Designing an antibody against a TIL domain

The target is a TIL domain-containing protein from Ecdysozoa, and the cysteine-rich sequence used here may be just one domain of it. The site consists mostly of loops, rich in prolines and small residues, with a little of a strand and a helix.

Target sequence: MISTLVSSASHNLCGKNTIASGCGSPCQPTCSSPPGACIAVCVSTCNCKPGYVRHDVTNECILKSQCPK

Starting antibody Fv: VH: EVQLVESGGALVQPGRSLRLSCAASGFTVSSSDMHWVRQAPGKGLEWVSGIDPDGSIKGYADSVKGRFTISRDNAKNSLYLQVNSLRAEDTALYYCVKQDYEYLDDGDDVEWKFYWGQGTLVTVSS VL: DIVMTQFPLSLPVTPGEPASISCRSSQSLYYYDGYYLLDWYLQKPGQSPQLLIYLASNRASGVPDRFSGSGSGTDFTLKISRVEAEDVGVYYCMQRLIPPTFGQGTRLEIK

In silico complex, binder last:
């Protein structure tokens, strides 16, 4: 199955702790943003999986508990 | 005193177009998500469209995609909805909505606020 | 789209008695860290809607403490501990996870 295993990137274009979404917000929660701050409009995008937020500097999806204080 | 005032609603025939406007006074809209929400006579609320502060992110309900265009002019403190190819089912009172939050004194909690205008009536009738 | 279903659609109440309105979503409204993107509105007769509850359980500024919201996942409830005449109107739940959708409304009336 060469086409399905060419690289892990072909199955997970969104990266660590993310979910590809056909209807997700292009604005994502961050460590510093309050809950619900992103406008709820629908685009095809990569979102952090439930329970994760974007780090303000690295843009990695991390648990909210791992955010800098 | 914070106010949102919608205008541009009219009685029109199907297939016609209107431009709805929302003027803000007593505050600026430039930092806020803005929305249009409509309510058909005797019916419930329906979200129509939303736009982020700089206008780069826009969204539409499926029922209006391709016919309606949301825009904003932050220099004029105003929100717009171009409504094209109007249908009988577009008959409604159209509300302008400003979505805000404010940090509370403890600095970690926020209070969400939504400001609504009185609406502008669009009637589509042959 | 996420479908929001309210129960009941009509709610006659005697003043001083409690009221309860249910809202069910077709999918989870979970965001992160225990937050659910579910708000409640009241539209009094002849008025624009006004926010009562945000993020499932938080009272908006100026809302009396007889109003409370609860729930998680797909099931949410608005409670009024003692209904007053000024509480008459139509109550809507709304999700703003993506894209925003409202319940059909619950008309609260004094009987």
């Amino acid at each position: 199955m060469i086409s399905t295993l060419v690289s892990s990137a072909s199955h997970n274009l969104c990266g660590k702790n993310t979910i590809a979404s056909g209807c997700g917000s292009p604005c994502q929660p961050t460590c510093s943003s309050p809950p619900g701050a992103c406008i709820a409009v629908c685009v095809s995008t990569c979102n952090c999986k439930p329970g994760y937020v974007r780090h303000d500097v690295t843009n990695e999806c991390i648990l909210k508990s791992q955010c800098p204080k | 005193e914070v106010q949102l005032v919608e205008s541009g609603g009219a009685l029109v025939q199907p297939g016609r177009s209107l431009r709805l406007s929302c003027a803000a006074s007593g505050f600026t809209v430039s930092s806020s998500d803005m929305h249009w929400v409509r309510q058909a006579p005797g019916k419930g609320l329906e979200w129509v469209s939303g736009i982020d502060p700089d206008g780069s992110i826009k969204g539409y309900a499926d029922s209006v995609k391709g016919r309606f265009t949301i825009s904003r002019d932050n220099a004029k403190n105003s929100l717009y909805l171009q409504v094209n190819s109007l249908r009988a089912e577009d008959t409604a009172l159209y509300y302008c909505v400003k979505q805000d939050y404010e940090y509370l004194d403890d600095g970690d909690d926020v209070e969400w606020k939504f400001y609504w205008g009185q609406g502008t009536l669009v009637t589509v009738s042959s | 789209d996420i479908v929001m279903t309210q129960f009941p659609l009509s709610l006659p109440v005697t003043p001083g008695e409690p009221a309860s309105i249910s809202c069910r979503s077709s999918q989870s409204l979970y965001y992160y860290d225990g937050y659910y993107l579910l708000d409640w509105y009241l539209q009094k007769p002849g008025q624009s809607p006004q926010l009562l509850i945000y993020l499932a359980s938080n009272r908006a500024s100026g809302v009396p403490d007889r109003f409370s919201g609860s729930g998680s996942g797909t099931d949410f409830t608005l409670k009024i501990s003692r209904v007053e005449a000024e509480d008459v109107g139509v109550y809507y739940c709304m999700q703003r996870l993506i894209p925003p959708t409202f319940g059909q409304g619950t008309r609260l009336e004094i009987k």

Antibody residues are labelled VH or VL, and numbering runs sequentially along each chain. Every structure here is computed, and every verdict on binding comes from prediction rather than measurement.

At the start, CDR-H1 and CDR-H2 gather around target I39, CDR-H3 lies along target P34 to A37, and CDR-L1 reaches target P29, P35 and K64. CDR-L3 meets the stretches around target C23 and C42. Each round alters the incumbent, the best design so far.

Round 1. Problem: What happens when VL Y32F in CDR-L1 is combined with VL P99S in CDR-L3? Solution: The design is predicted to bind better and becomes the incumbent. VL F32 keeps the tyrosine's packing against target P29, G51, V53 and K64, but gives up target P35 and a hydrogen bond to the backbone of target S33. Where proline only grazed the target, VL S99 hydrogen-bonds to the backbone of target A40 and C42. Serine offers an amide hydrogen and a hydroxyl that proline lacks, a plausible advantage, though neither change is tested alone.

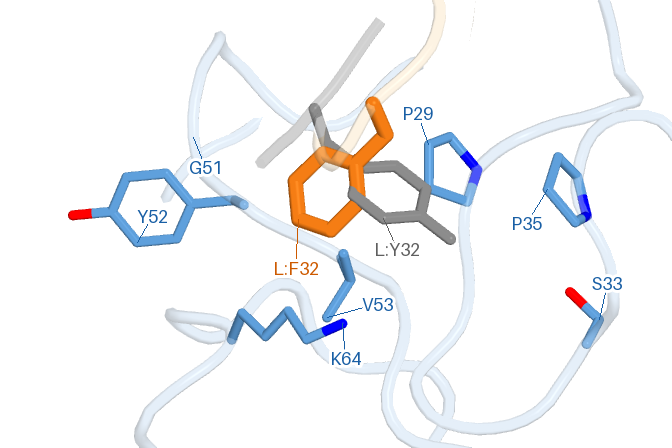
VL Y32F is shown with the old side chain gray, the new one orange, and target residues including P29, V53 and K64 blue. The close-ups each come from a single predicted structure, whose polar contacts are dashed; only those that persist from model to model count as bonds in the text.

Round 2. Problem: How does the design fare with VL D33E and VL L37I, both in CDR-L1? Solution: It is predicted to bind worse, so the incumbent stays. Glutamate preserves the aspartate's salt bridge to target K64. VL L37 rests against target P35 and G36, whereas isoleucine only brushes the proline, and VL Y31 loses its contacts with target Q28 and G36. Branching nearer the backbone may disturb this fit.

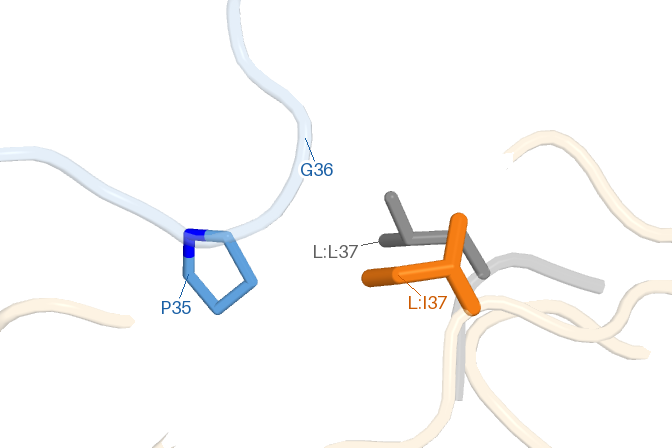
VL L37I appears beside target P35 and G36.

Round 3. Problem: What do VH D33V in CDR-H1 and VL L55Y in CDR-L2 do together? Solution: The predicted effect is negative, and both are dropped. Valine still touches target C38 and I39 but loses the aspartate's hydrogen bond to the latter's backbone. VL Y55 adds a hydrogen bond to the backbone of target P35, yet VH W47 parts from target V41, VH D52 parts from target I39, and VL Y31 loses its bond to target Q28. The losses seem to outweigh the gain.

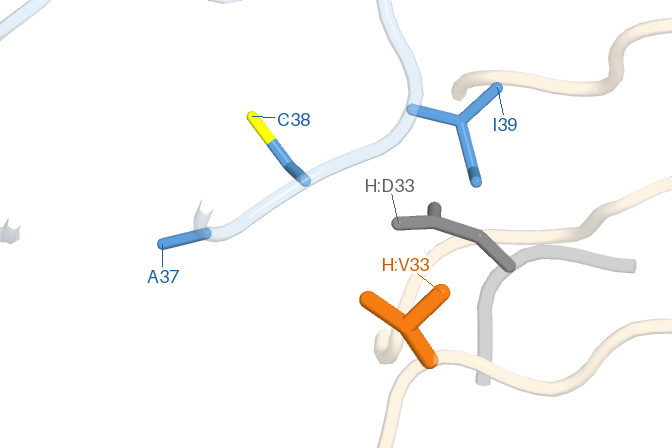
VH D33V is drawn with target A37, C38 and I39.

Round 4. Problem: What follows from VL Y31H and VL Y35R in CDR-L1? Solution: This variant is predicted to bind far more weakly and is discarded. In the incumbent, VL Y31 hydrogen-bonds to the backbone of target Q28 and lies against target P29, P35 and G36, while VL Y35 also meets target P35. The variant cannot be placed reliably, so its contacts are unknown. More polar side chains may be poorer partners for these prolines.

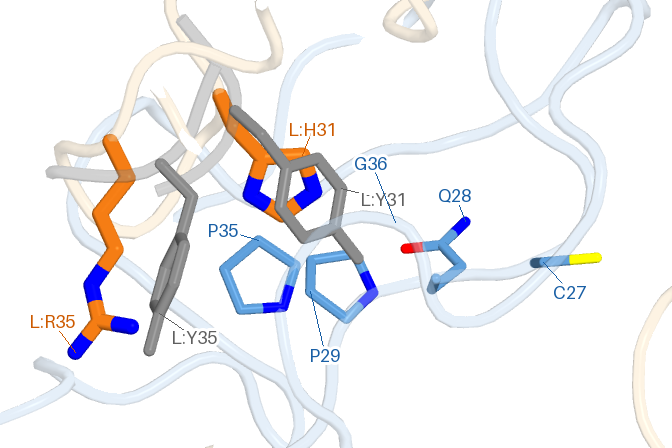
VL Y31H and VL Y35R are shown with target C27, Q28, P29, P35 and G36.

Round 5. Problem: How does VL Y35I fare alongside VL S99G? Solution: The pair is predicted to bind much worse, leaving the incumbent in place. It removes a ring from beside target P35 and the serine that bonds to target A40 and C42. No dependable model of the complex emerges, but lost ring packing and a floppier CDR-L3 could both contribute.

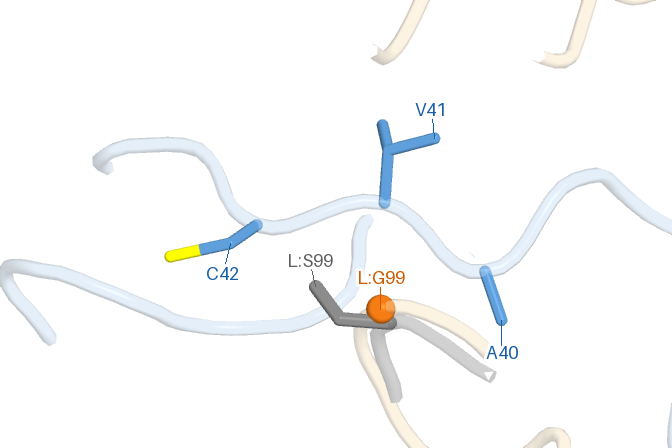
VL S99G appears with target A40, V41 and C42.

Round 6. Problem: What comes of VH I51V in CDR-H2 with VL L37V? Solution: The predicted effect is strongly negative, and neither is kept. VH I51 hardly reaches target I39, while VL L37 sits against target P35 and G36. Valine may be too short to replace that leucine, although the variant's binding geometry is uncertain and the VH change could matter too.

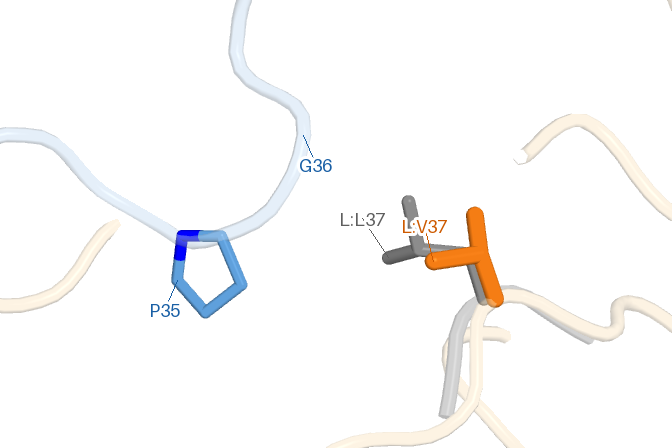
VL L37V, laid onto the earlier design's pose, is shown with target P35 and G36.

Round 7. Problem: What does VL L37Y do by itself? Solution: The antibody is predicted to bind far worse, so leucine stays. No trustworthy arrangement is found to replace the leucine's packing on target P35 and G36. This change alone accounts for the drop, perhaps because a large ring with a hydroxyl cannot fit so near the target backbone.

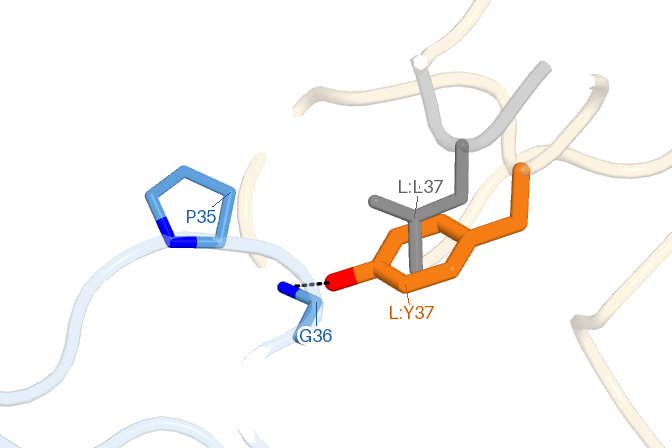
VL L37Y is drawn beside target P35 and G36.

Round 8. Problem: What is the effect of VH G59P in CDR-H2 with VL S99A? Solution: The design is predicted to bind much more weakly and is set aside. VH G59 only skims target V41, while VL S99 bonds to target A40 and C42. The new contacts cannot be assigned with confidence. Alanine lacks the serine's hydroxyl and proline restricts the backbone, so either might be responsible.

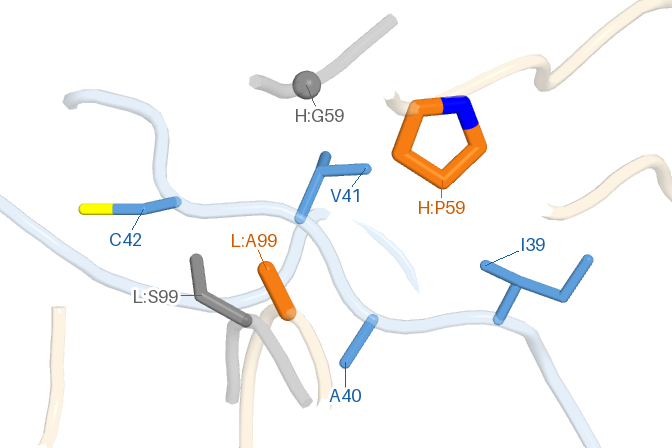
VL S99A and VH G59P appear with target I39, A40, V41 and C42.

Round 9. Problem: How does VL F32G alone compare with the incumbent? Solution: It is predicted to bind worse, and phenylalanine remains. The ring spans target P29, G51, V53 and K64, whereas glycine keeps only a glancing contact with target P29. Leaving this largely nonpolar patch uncovered is the likely cost.

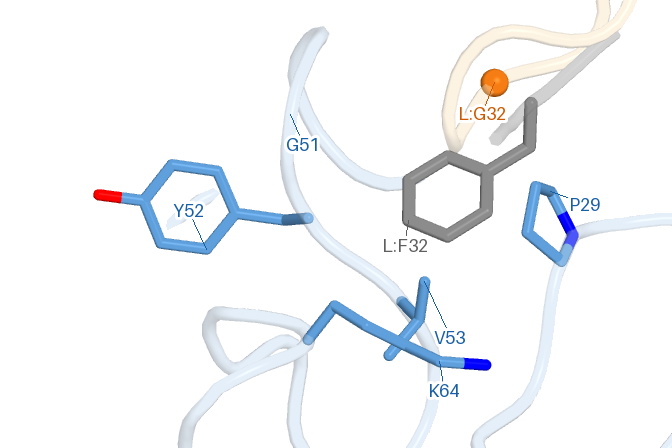
VL F32G is shown with target P29, G51, Y52, V53 and K64.

Round 10. Problem: What happens with VL L37F and, in CDR-L3, VL R96K? Solution: The predicted effect is negative, and the incumbent stands. Both original residues meet target G36, the leucine by packing and the arginine by a hydrogen bond to its backbone. The variant's placement is unresolved. Phenylalanine may crowd the loop, and lysine may not reproduce arginine's bonding geometry.

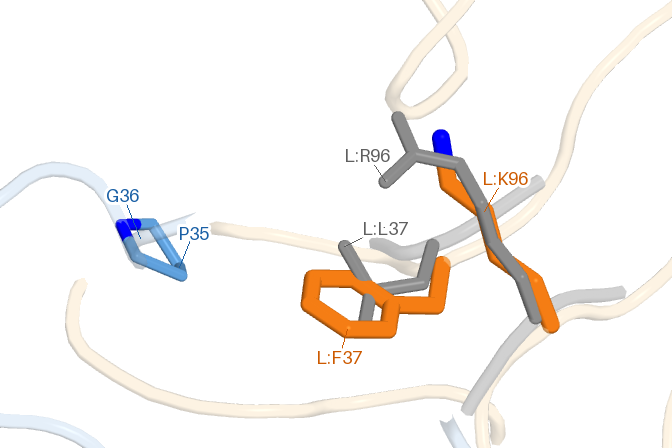
VL L37F and VL R96K are drawn with target P35 and G36.

Round 11. Problem: What does VH D52N in CDR-H2 do? Solution: Predicted binding is about the same, and the incumbent keeps its aspartate. Both side chains lie against target I39. They are similar in shape, which suggests that the negative charge matters little here.

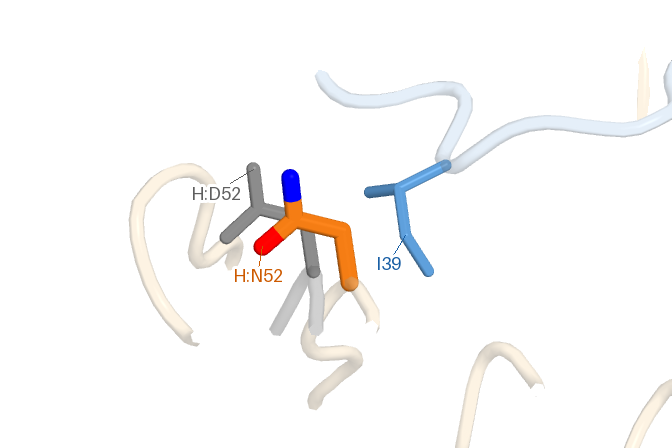
VH D52N appears next to target I39.

Round 12. Problem: How do VL L55K and VL R96Y fare together? Solution: The variant is predicted to bind far worse and is not retained. It puts a charge where leucine touches target P35, and a rigid ring where arginine bonds to the backbone of target G36. Either could be costly, but the modelled complex is too uncertain to say which.

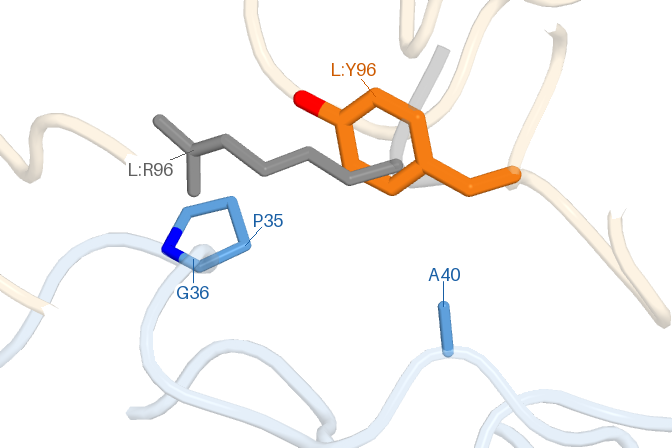
VL R96Y is shown with target P35, G36 and A40.

Round 13. Problem: What results from VL Y35F with VL A60T in CDR-L2? Solution: The predicted effect is positive, and both changes enter the incumbent. Phenylalanine rests on target P35 just as tyrosine does, so that contact needs no hydroxyl. Neither alanine nor threonine at VL 60 touches the target consistently. The contacts do not explain the gain, and the credit cannot be divided.

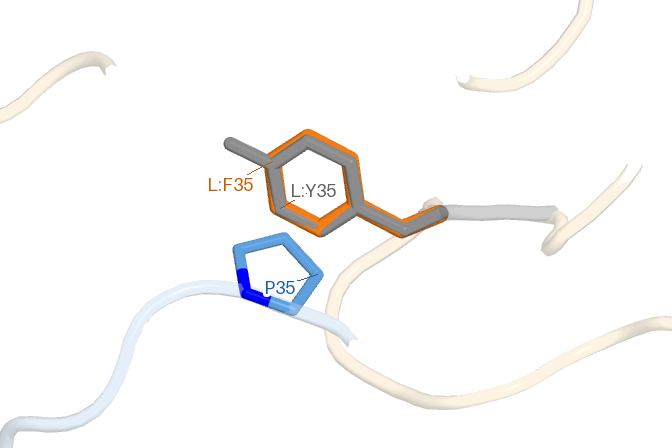
VL Y35F is drawn beside target P35.

Round 14. Problem: What about VL F32I together with VL L97N in CDR-L3? Solution: This design is predicted to bind more weakly, so both are dropped. Isoleucine holds on to target P29 and V53 but misses target G51 and K64. VL 97 remains on the fringe of target S25 and A40. The shorter reach of isoleucine is a plausible cause, though asparagine could also affect its own loop.

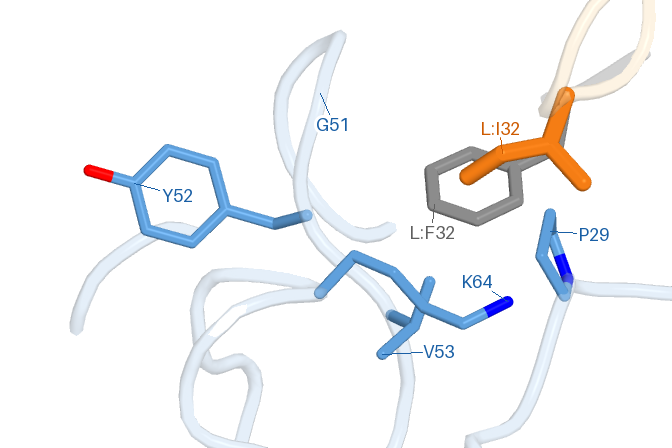
VL F32I appears with target P29, G51, V53 and K64.

Round 15. Problem: What does VH W112F in CDR-H3 do alone? Solution: The antibody is predicted to bind more tightly and becomes the incumbent. The smaller ring keeps the tryptophan's contacts with target G36 and A37, and VL Y31 gains a hydrogen bond to the backbone of target C27. Less bulk may let the target settle more closely against VL.

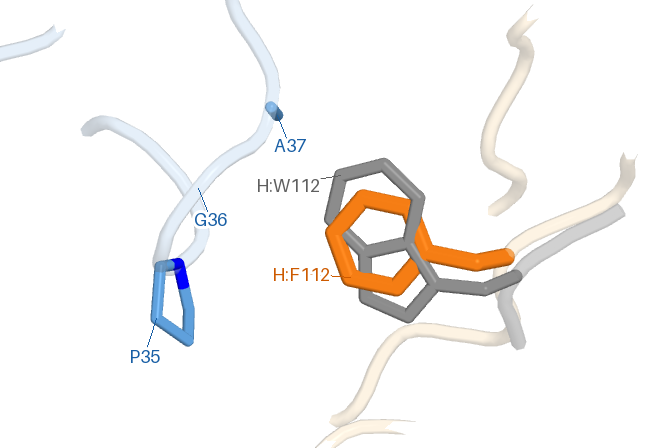
VH W112F is shown with target P35, G36 and A37.

Round 16. Problem: How does the design respond to VH D33K and VL D33T? Solution: The predicted effect is large and negative, so both aspartates stay. VH D33 hydrogen-bonds to the backbone of target I39, and VL D33 forms a salt bridge with target K64. No reliable complex is obtained, but reversing one charge and removing the other probably sacrifices these interactions.

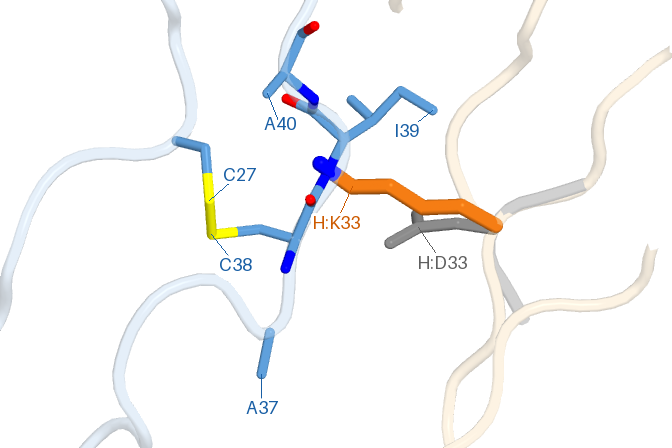
VH D33K, laid onto the earlier design's pose, appears with target C27, A37, C38, I39 and A40.

Round 17. Problem: What happens when VL F32W is paired with VL L55Y? Solution: The pair is predicted to bind worse and is not adopted. Tryptophan retains target P29, V53 and K64 but loses target G51. VL Y55 packs against target P35 and bonds to its backbone, where leucine now makes little contact, while VL Y31 slips off target G36. As in round 3, the added bond brings no net gain, possibly because larger rings displace their neighbours.

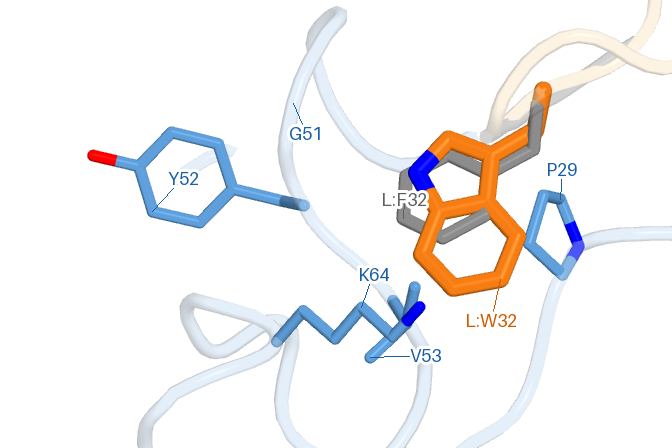
VL F32W is drawn with target P29, G51, V53 and K64.

The best design overall is the incumbent from round 15, carrying VH W112F and VL Y32F, Y35F, A60T and P99S. It is predicted to bind far better than the start, with moderate confidence in its modelled interface.

Final sequences: VH: EVQLVESGGALVQPGRSLRLSCAASGFTVSSSDMHWVRQAPGKGLEWVSGIDPDGSIKGYADSVKGRFTISRDNAKNSLYLQVNSLRAEDTALYYCVKQDYEYLDDGDDVEFKFYWGQGTLVTVSS VL: DIVMTQFPLSLPVTPGEPASISCRSSQSLYYFDGFYLLDWYLQKPGQSPQLLIYLASNRTSGVPDRFSGSGSGTDFTLKISRVEAEDVGVYYCMQRLISPTFGQGTRLEIK

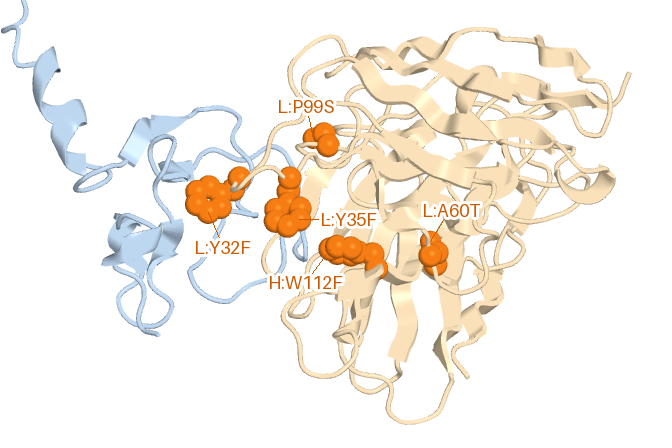
The whole final complex shows the target in pale blue and the antibody in pale orange, with side chains that differ from the start as orange spheres.

Against this target, the predictions favor closely fitted nonpolar side chains together with hydrogen bonds to exposed loop backbone. Phenylalanine suits VL 32 over target P29 and V53, VL 35 on target P35, and VH 112 against target G36 and A37. Leucine is preferred at VL 37, and VL Y31 supplies both packing and hydrogen bonds. VL I98, VH I57 and VH Y101 add further packing, though they are never varied.

The favored polar contacts run from VH D33 to the backbone of target I39, from VL R96 to that of target G36, and from VL S99 to that of target A40 and C42, with VL D33 pairing with target K64. Evidence for these positions comes from paired changes, so their individual weights are uncertain. The predictions argue against disturbing that network, shrinking or enlarging VL F32, reshaping VL L37, or placing positive charges beside target P35.